# Mutating a nanobody against a Pseudanabaena DUF2283 protein

The target was a DUF2283 domain-containing protein from Pseudanabaena, and the binder was a 118-residue nanobody. All structures and binding outcomes here came from computation, and none was measured.

Target sequence: MRVEYDPIANAAYIRIRETEIIESEEVADGVVCDFDEQNKIVGVEILSIKQRTPAQIKSIIFPFDEQDKKSLRELFNIFAVSF

Starting design: QVQLVEYGGGSVQAGGYLRLSCVASGSTSRLYPMGWYRQAPGKERELVASIRVFGITKYADSVKGRFTISRDNAKNTVYLQMNSLKPEDTAVYYCAAWLGVDNDDAYWGQGTQVTVSS

The predicted pose of the binder on its target:
């Protein structure tokens, strides 16, 4: 799991898996979830990242399993100072 | 408000190449997913290629392997490299910038003509 941050784009990408993206879903304004062929989460794109708080991110209802949700929350807590 | 200006259209013989660019302006706080549509005379406008902020791309089947979309986020510019051009590629090419993943909420450029002669 890794985080890509682009301050010029004002966006971040949280990659959970290295599989090919087959389908995408916008789960909140400017928050996009990417899925592979087996419907497993590949990553999360967060637009307008500088304007978001950790609480706003944590309040988003993600359409993936609890193990992946726990991994996302743990990673975000580690990088909270970066956002 | 985002404004889009297309460059690089023109006429070329079949088998040739062109590179389109689209410069976005007016946005100060973020970048947008962007891409290209085209419309040939008498046909519906169709998606050609799209690229998200982090470079995730999507192509129409008719252009896969021949066209390449790329972006330069520092310049807020998107490019379409069109290789192995065919007469069927003749169309007006429109740049678009999406507010989300759905193209119904988009800013549009005025279009640039691409003509491929046999």
């Amino acid at each position: 799991m890794r985080v890509e941050y682009d301050p010029i784009a004002n966006a971040a990408y949280i990659r959970i898996r290295e599989t090919e993206i087959i389908e995408s879903e916008e789960v909140a304004d400017g928050v996009v979830c990417d899925f592979d062929e087996q419907n497993k989460i590949v990553g999360v794109e967060i637009l307008s990242i500088k304007q978001r708080t950790p609480a706003q991110i944590k309040s988003i209802i993600f359409p993936f399993d609890e193990q992946d949700k726990k991994s996302l929350r743990e990673l975000f807590n580690i990088f909270a100072v970066s956002f | 408000q985002v404004q889009l200006v297309e460059y690089g259209g023109g006429s070329v013989q079949a088998g040739g190449y062109l590179r389109l660019s689209c410069v976005a302006s007016g946005s100060t706080s973020r970048l947008y997913p962007m891409g290209w549509y085209r419309q040939a005379p008498g046909k519906e406008r169709e998606l050609v290629a799209s690229i998200r902020v982090f470079g995730i791309t999507k192509y129409a089947d008719s252009v896969k392997g021949r066209f390449t979309i790329s972006r330069d986020n520092a310049k807020n510019t998107v490019y379409l490299q069109m290789n192995s051009l065919k007469p069927e590629d003749t169309a007006v090419y429109y740049c678009a910038a999406w507010l989300g993943v759905d193209n119904d909420d988009a800013y549009w450029g005025q279009g640039t003509q691409v003509t491929v002669s046999s």

Residues are numbered sequentially along each chain, without an antibody numbering scheme.

The starting design sat against the target's strands and adjoining loops. In CDR2, Phe54 packed against target Glu4, Asp6, Ala11, Ala12, Tyr13 and Glu45, while Ile56 lay on target Tyr13 and Ile21. Binder Arg52 formed salt bridges with target Asp34 and Glu45, hydrogen-bonded to Ser24 and touched Val32.

In CDR1, the backbones of Ser29 and Leu31 hydrogen-bonded to target Asn10 and Ala9 respectively, and Arg30 rested on target Asn10 and Leu47. Val101 of CDR3 met target Val32.

## Variant 1

Serine 29 to aspartate in CDR1 was combined with alanine 106 to leucine in CDR3. The resulting complex was predicted to be tighter than the starting one. Binder Asp29 kept the backbone hydrogen bond to target Asn10, and position 106 made no lasting contact before or after. The contacts did not explain the gain, and both mutations entered the working design.

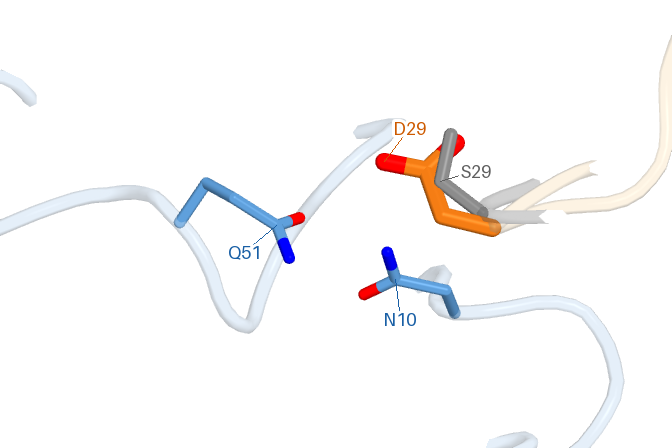
Serine 29 to aspartate near target Asn10 and Gln51, with the old side chain gray, the new one orange and target residues blue. In every panel, a dashed line is a polar contact in that particular model; the text counts only contacts that most of the models share.

## Variant 2

With leucine 31 to isoleucine in CDR1 and lysine 58 to aspartate in CDR2, the binder was predicted to hold the target far more loosely than the working design did. No reliable pose emerged, and the pair was dropped. Binder Leu31 had packed against target Ile8 and Ala9, whereas Lys58 had no stable contact. Isoleucine branches closer to the backbone and may have fitted that loop poorly, though this variant could not separate the mutations.

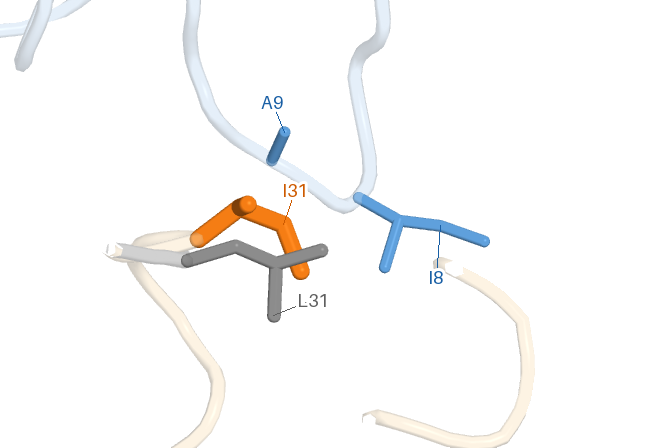
Leucine 31 to isoleucine beside target Ile8 and Ala9.

## Variant 3

Leucine 31 to isoleucine was next paired with asparagine 103 to aspartate in CDR3. Predicted recognition of the target was far poorer than in the working design. The binder again lacked a credible pose, and neither mutation was kept. Binder Asn103 had not engaged the target, so suspicion fell on the shared Ile31, which might have disturbed the backbone hydrogen bond to target Ala9.

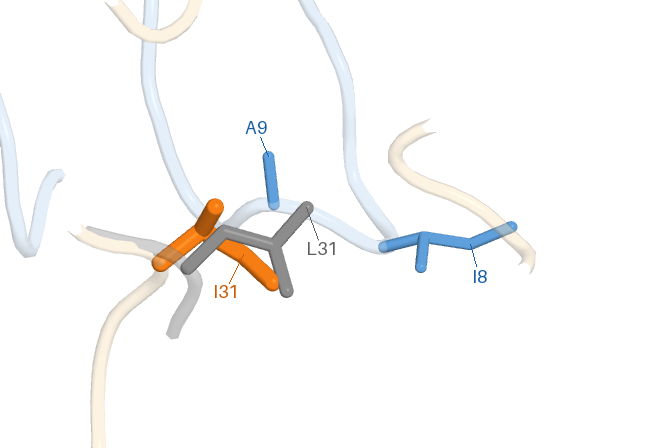
Leucine 31 to isoleucine with target Ile8 and Ala9.

## Variant 4

Aspartate 29 to valine, alone, was predicted to strongly disfavor complex formation. The binder could not be placed with confidence, and Asp29 stayed. Its hydrogen bond to target Asn10 used the backbone, which valine also has. A branched, nonpolar side chain may have altered the loop's shape or suited the polar surroundings less well than serine or aspartate.

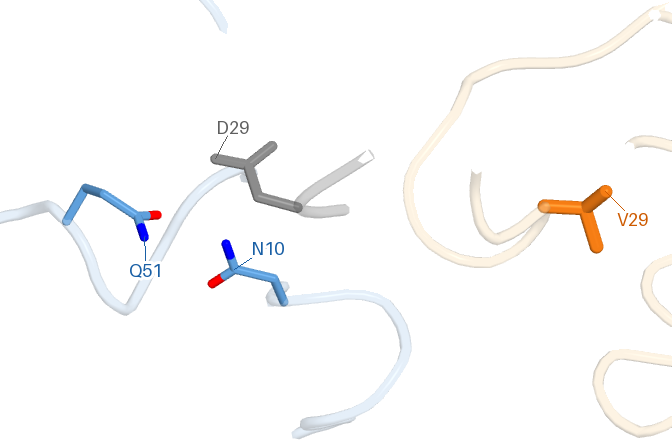
Aspartate 29 to valine, overlaid on the earlier design's pose near target Asn10 and Gln51.

## Variant 5

For predicted binding, asparagine 103 to aspartate by itself was essentially inconsequential. Neither residue made sustained contact with the target, and the working design was unchanged. This strengthened the inference that Ile31 had caused the loss in variant 3.

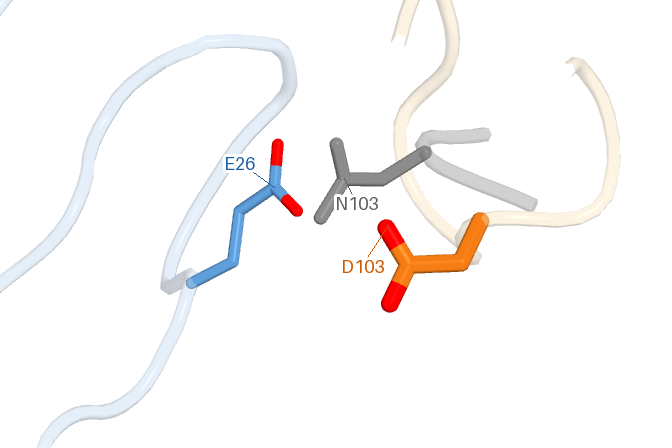
Asparagine 103 to aspartate, shown with target Glu26.

## Variant 6

The complex with the leucine 31 to tyrosine variant was predicted to be weaker than that of the working design. Binder Tyr31 still packed against target Ile8 and Ala9, but the backbone hydrogen bond to Ala9 disappeared, as did binder Arg30's packing on target Asn10. The larger ring may have nudged CDR1 out of position. Leucine was retained.

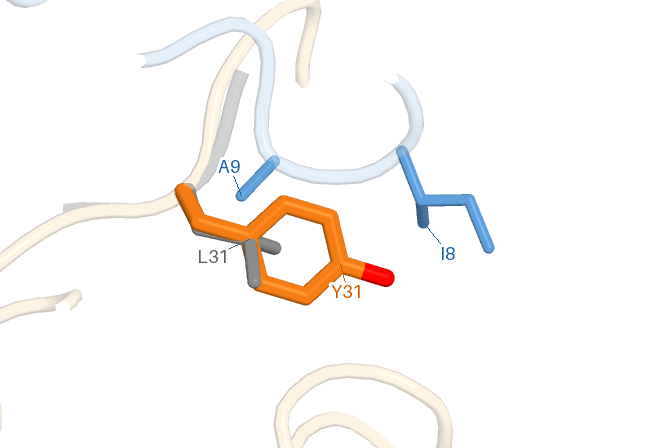
Leucine 31 to tyrosine against target Ile8 and Ala9.

## Variant 7

Once phenylalanine 54 to tyrosine was introduced in CDR2, the binder was expected to bind far more loosely. It had no dependable pose and was set aside. Binder Phe54 had lain over target Ala11, Ala12 and Tyr13, bordered by Glu4, Asp6 and Glu45. Tyrosine adds only a hydroxyl, which suggested a closely fitted site with little room for an extra polar group.

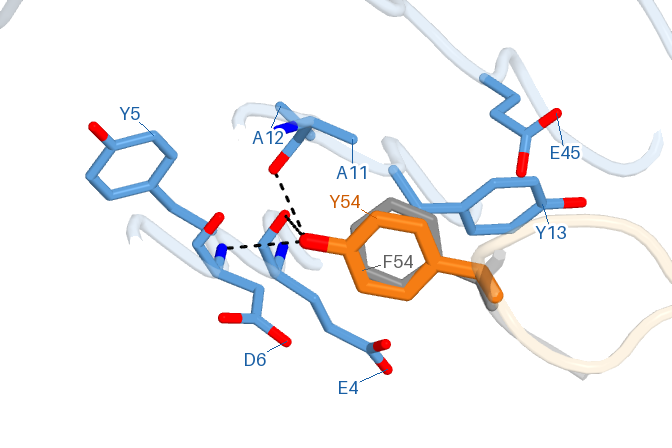
Phenylalanine 54 to tyrosine among target Glu4, Asp6, Ala11, Ala12, Tyr13 and Glu45.

## Variant 8

In the variant combining leucine 31 to isoleucine with valine 101 to glycine in CDR3, modelled recognition was poorer than in the working design. Binder Ile31 touched target Ala9 but lost the backbone bond to it and the packing on Ile8. Binder Gly101 made backbone hydrogen bonds to target Glu26 and Asp29, where Val101 had lacked steady contact in the working design.

Binder Arg30 left target Asn10 and formed a salt bridge with target Asp29, close to the like-charged target Arg52. Framework Asn73 lost its hydrogen bond to target Asp6. The new contacts apparently did not cover the losses, and the pair was discarded.

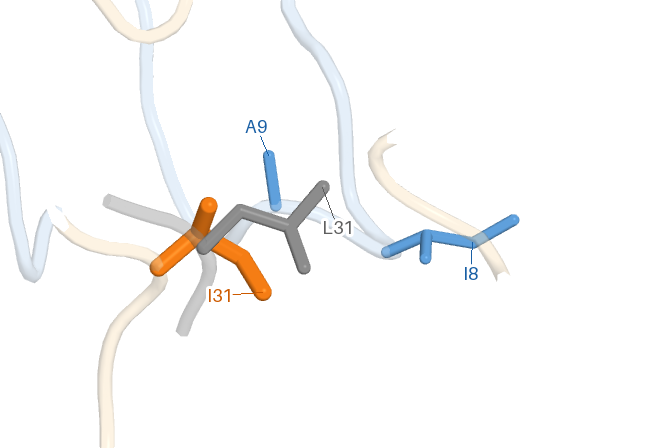
Leucine 31 to isoleucine next to target Ile8 and Ala9.

## Variant 9

Arginine 30 to threonine together with phenylalanine 54 to isoleucine was predicted to disfavor complex formation heavily. No convincing pose remained, and both were rejected. Binder Arg30 had lain along target Asn10, Leu47 and Ser48, hydrogen-bonding to the last. Threonine lacks that reach, and isoleucine lacks the flat face of Phe54, so either could have been responsible.

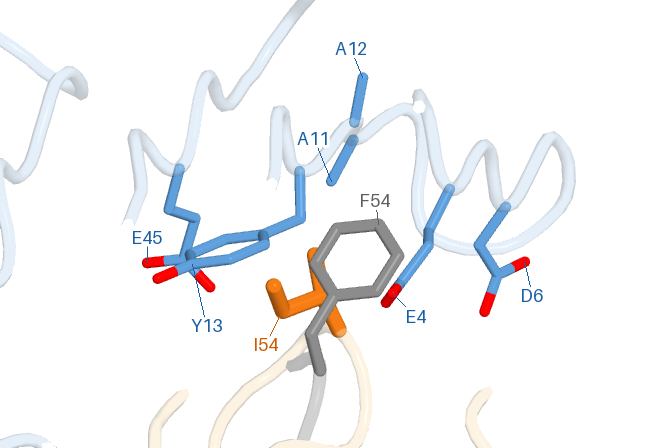
Phenylalanine 54 to isoleucine among target Glu4, Asp6, Ala11, Ala12, Tyr13 and Glu45.

## Variant 10

For modelled binding, proline 33 to lysine in CDR1 was beneficial. Binder Pro33 had only grazed target Leu47, and Lys33 made no persistent contact, but its neighbors rearranged. Binder Tyr32 gained packing on target Val32 and Glu45, and binder Arg30 gained a salt bridge with target Asp29. Binder residues 29 and 30 let go of target Asn10, and Leu31 lost its backbone bond to target Ala9.

Removing proline's backbone constraint may have let CDR1 settle differently, and the positive charge may have suited this acidic surface. Lys33 joined the working design.

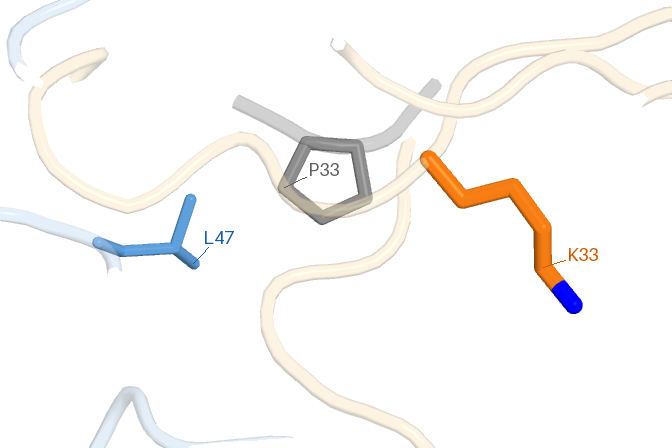
Proline 33 to lysine near target Leu47.

## Variant 11

The complex with the arginine 52 to lysine variant was predicted to be far weaker than that of the working design. Its pose was unresolved, so arginine stayed. Binder Arg52 had bridged target Asp34 and Glu45 while hydrogen-bonding to Ser24. Lysine preserves the charge, but its single amino group probably could not serve these partners as arginine's broad guanidinium group did.

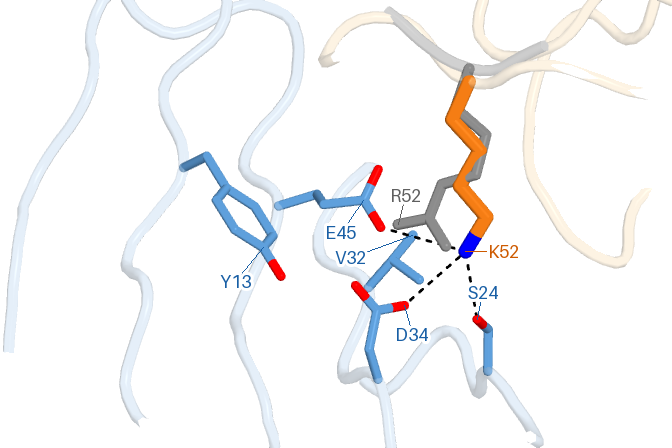
Arginine 52 to lysine near target Ser24, Asp34 and Glu45.

## Variant 12

With arginine 30 to tyrosine and, in CDR3, glycine 100 to alanine, the binder was predicted to bind about as before. Binder Tyr30 packed on target Asp29 and Gly30, giving up arginine's salt bridge and its contacts with Leu47 and Ser48, but also its closeness to the positive target Arg52. Binder Gly100 had only brushed target Glu26, whereas Ala100 packed on target Gly30 and bonded to its backbone.

Backbone hydrogen bonds also formed from binder Asp29 to target Ser48 and from binder Asp102 to target Glu26, though Asp102 neared the like-charged target Asp29. Binder Tyr32, Ala74 and Val101 each lost some packing. Gains and losses seemed to cancel, and the working design stood.

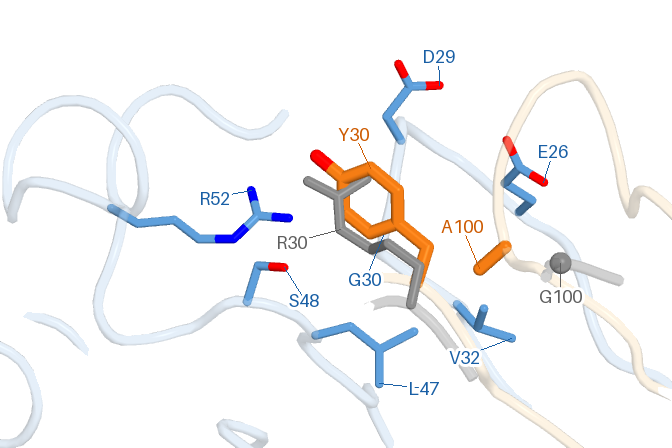
Arginine 30 to tyrosine and glycine 100 to alanine, with target Glu26, Asp29, Gly30, Leu47, Ser48 and Arg52.

## Variant 13

This variant combined tyrosine 32 to histidine, arginine 52 to proline and aspartate 102 to alanine. Computed recognition was far poorer than in the working design. No trustworthy pose was found, and none was kept. Binder Tyr32 had covered target Val32, Glu45 and Leu47, while Asp102 had no regular partner. Proline could not reproduce binder Arg52's salt bridges, a plausible cause given variant 11, although the smaller His32 may have contributed.

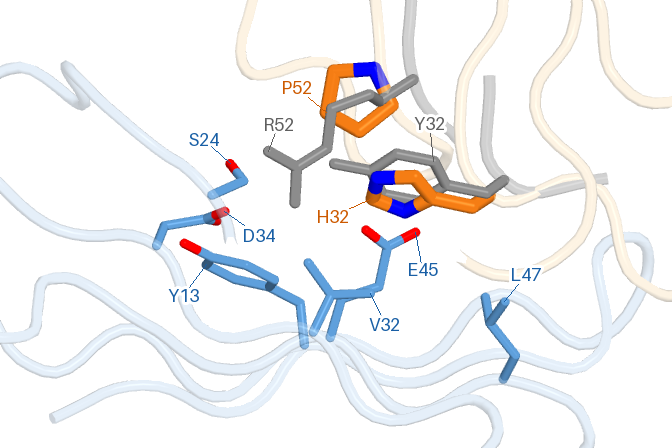
Tyrosine 32 to histidine and arginine 52 to proline, with target Ser24, Val32, Asp34, Glu45 and Leu47.

## Variant 14

Aspartate 29 to isoleucine, phenylalanine 54 to alanine and glycine 100 to methionine were together predicted to strongly disfavor complex formation. The variant had no well-defined pose and was abandoned. Binder Asp29 and Gly100 had only skimmed target Ser48 and Glu26 respectively, while Phe54 had packed broadly. Losing that ring was a likely cause, but Ile29 also resembled the valine of variant 4, so blame could not be assigned.

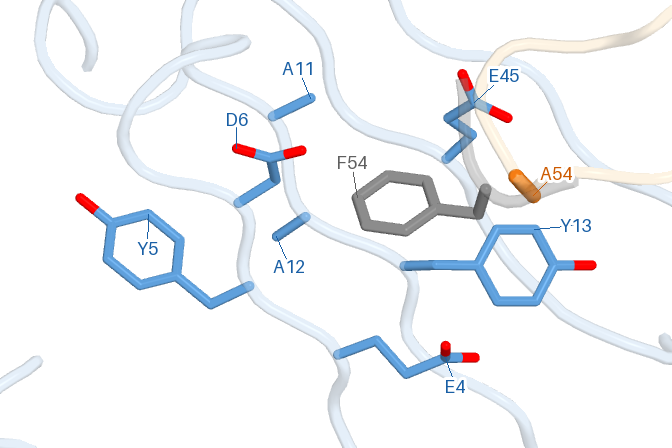
Phenylalanine 54 to alanine, overlaid on the earlier design's pose among target Glu4, Asp6, Ala11, Ala12, Tyr13 and Glu45.

## Variant 15

Leucine 31 to isoleucine and lysine 58 to aspartate were combined with aspartate 104 to lysine in CDR3. For predicted binding, the set was beneficial, and all three entered the working design. Binder Ile31 lightly touched target Leu47, and positions 58 and 104 remained without steady contacts. Binder Asp29 gained a hydrogen bond to target Asn10 and a backbone bond to Ser48, while binder Tyr32 left target Glu45 and Ile56 left target Tyr13.

Two of these mutations had fared badly in variant 2. Since Lys33 arrived, Leu31 had no longer held the target's Ile8 and Ala9, which may have made it replaceable. Lys104 might also have complemented the target's acidity, but no mutation could be credited individually.

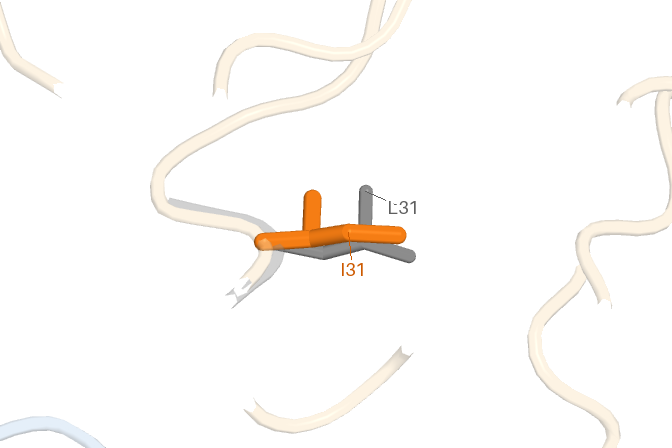
Leucine 31 to isoleucine, with no target residue close enough to be drawn.

## Variant 16

The complex with the aspartate 29 to asparagine variant was predicted to be less tight than that of the working design. Binder Asn29 kept the backbone hydrogen bond to target Ser48 but lost the bond to Asn10. The charged carboxylate was probably a better acceptor for that amide, so aspartate remained.

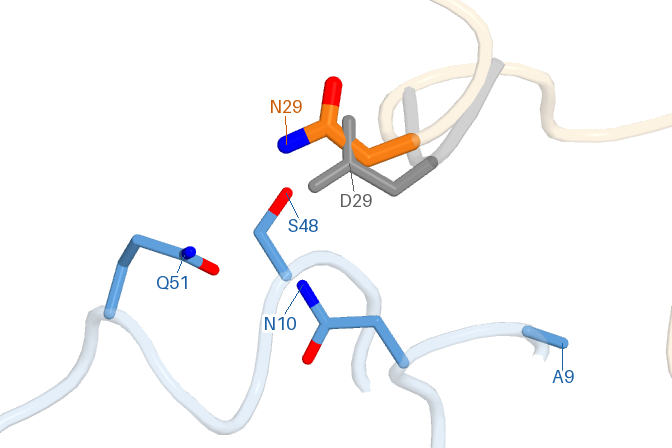
Aspartate 29 to asparagine near target Ala9, Asn10, Ser48 and Gln51.

## The final design

The best design was variant 15, carrying Asp29, Ile31, Lys33, Asp58, Lys104 and Leu106. It was predicted to bind far better than the starting design, with moderate confidence in the modelled interface.

Final sequence: QVQLVEYGGGSVQAGGYLRLSCVASGSTDRIYKMGWYRQAPGKERELVASIRVFGITDYADSVKGRFTISRDNAKNTVYLQMNSLKPEDTAVYYCAAWLGVDNKDLYWGQGTQVTVSS

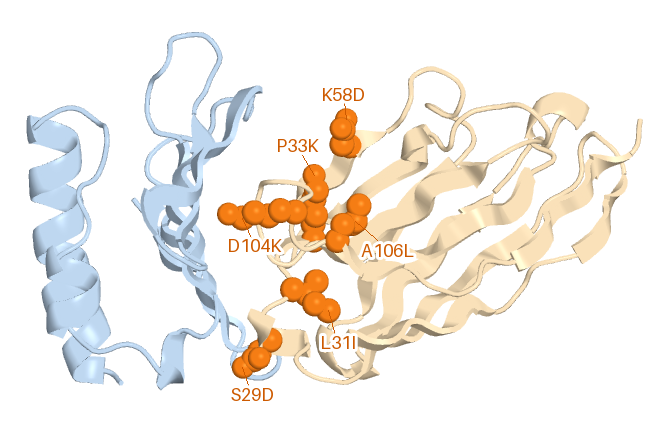
The whole final complex, with the target pale blue, the binder pale orange and side chains that differ from the start as orange spheres.

## What this target wants

The predictions favored two CDR2 anchors: phenylalanine at binder position 54, lying over target Ala11, Ala12 and Tyr13, and arginine at 52, bridging target Asp34 and Glu45. Even tyrosine and lysine, their close relatives, were poor substitutes.

In CDR1, they favored aspartate at 29, bonded to target Asn10 and Ser48, and lysine over proline at 33. Binder Arg30 paired with target Asp29, though tyrosine was tolerated alongside Ala100, and binder Tyr32 covered target Val32. Further support came from binder Ile56 on target Ile21, Val101 on target Glu26 and Val32, and framework Asn73 and Ala74 against target Asp6, Ile8 and Ala9.

The predictions argued against replacing either anchor, placing valine or asparagine at 29, or changing Leu31 while it held the target's Ile8 and Ala9. Once that contact was gone, isoleucine was acceptable as part of a combination, so a mutation disfavored in one arrangement of the loop could merit another try in a different one.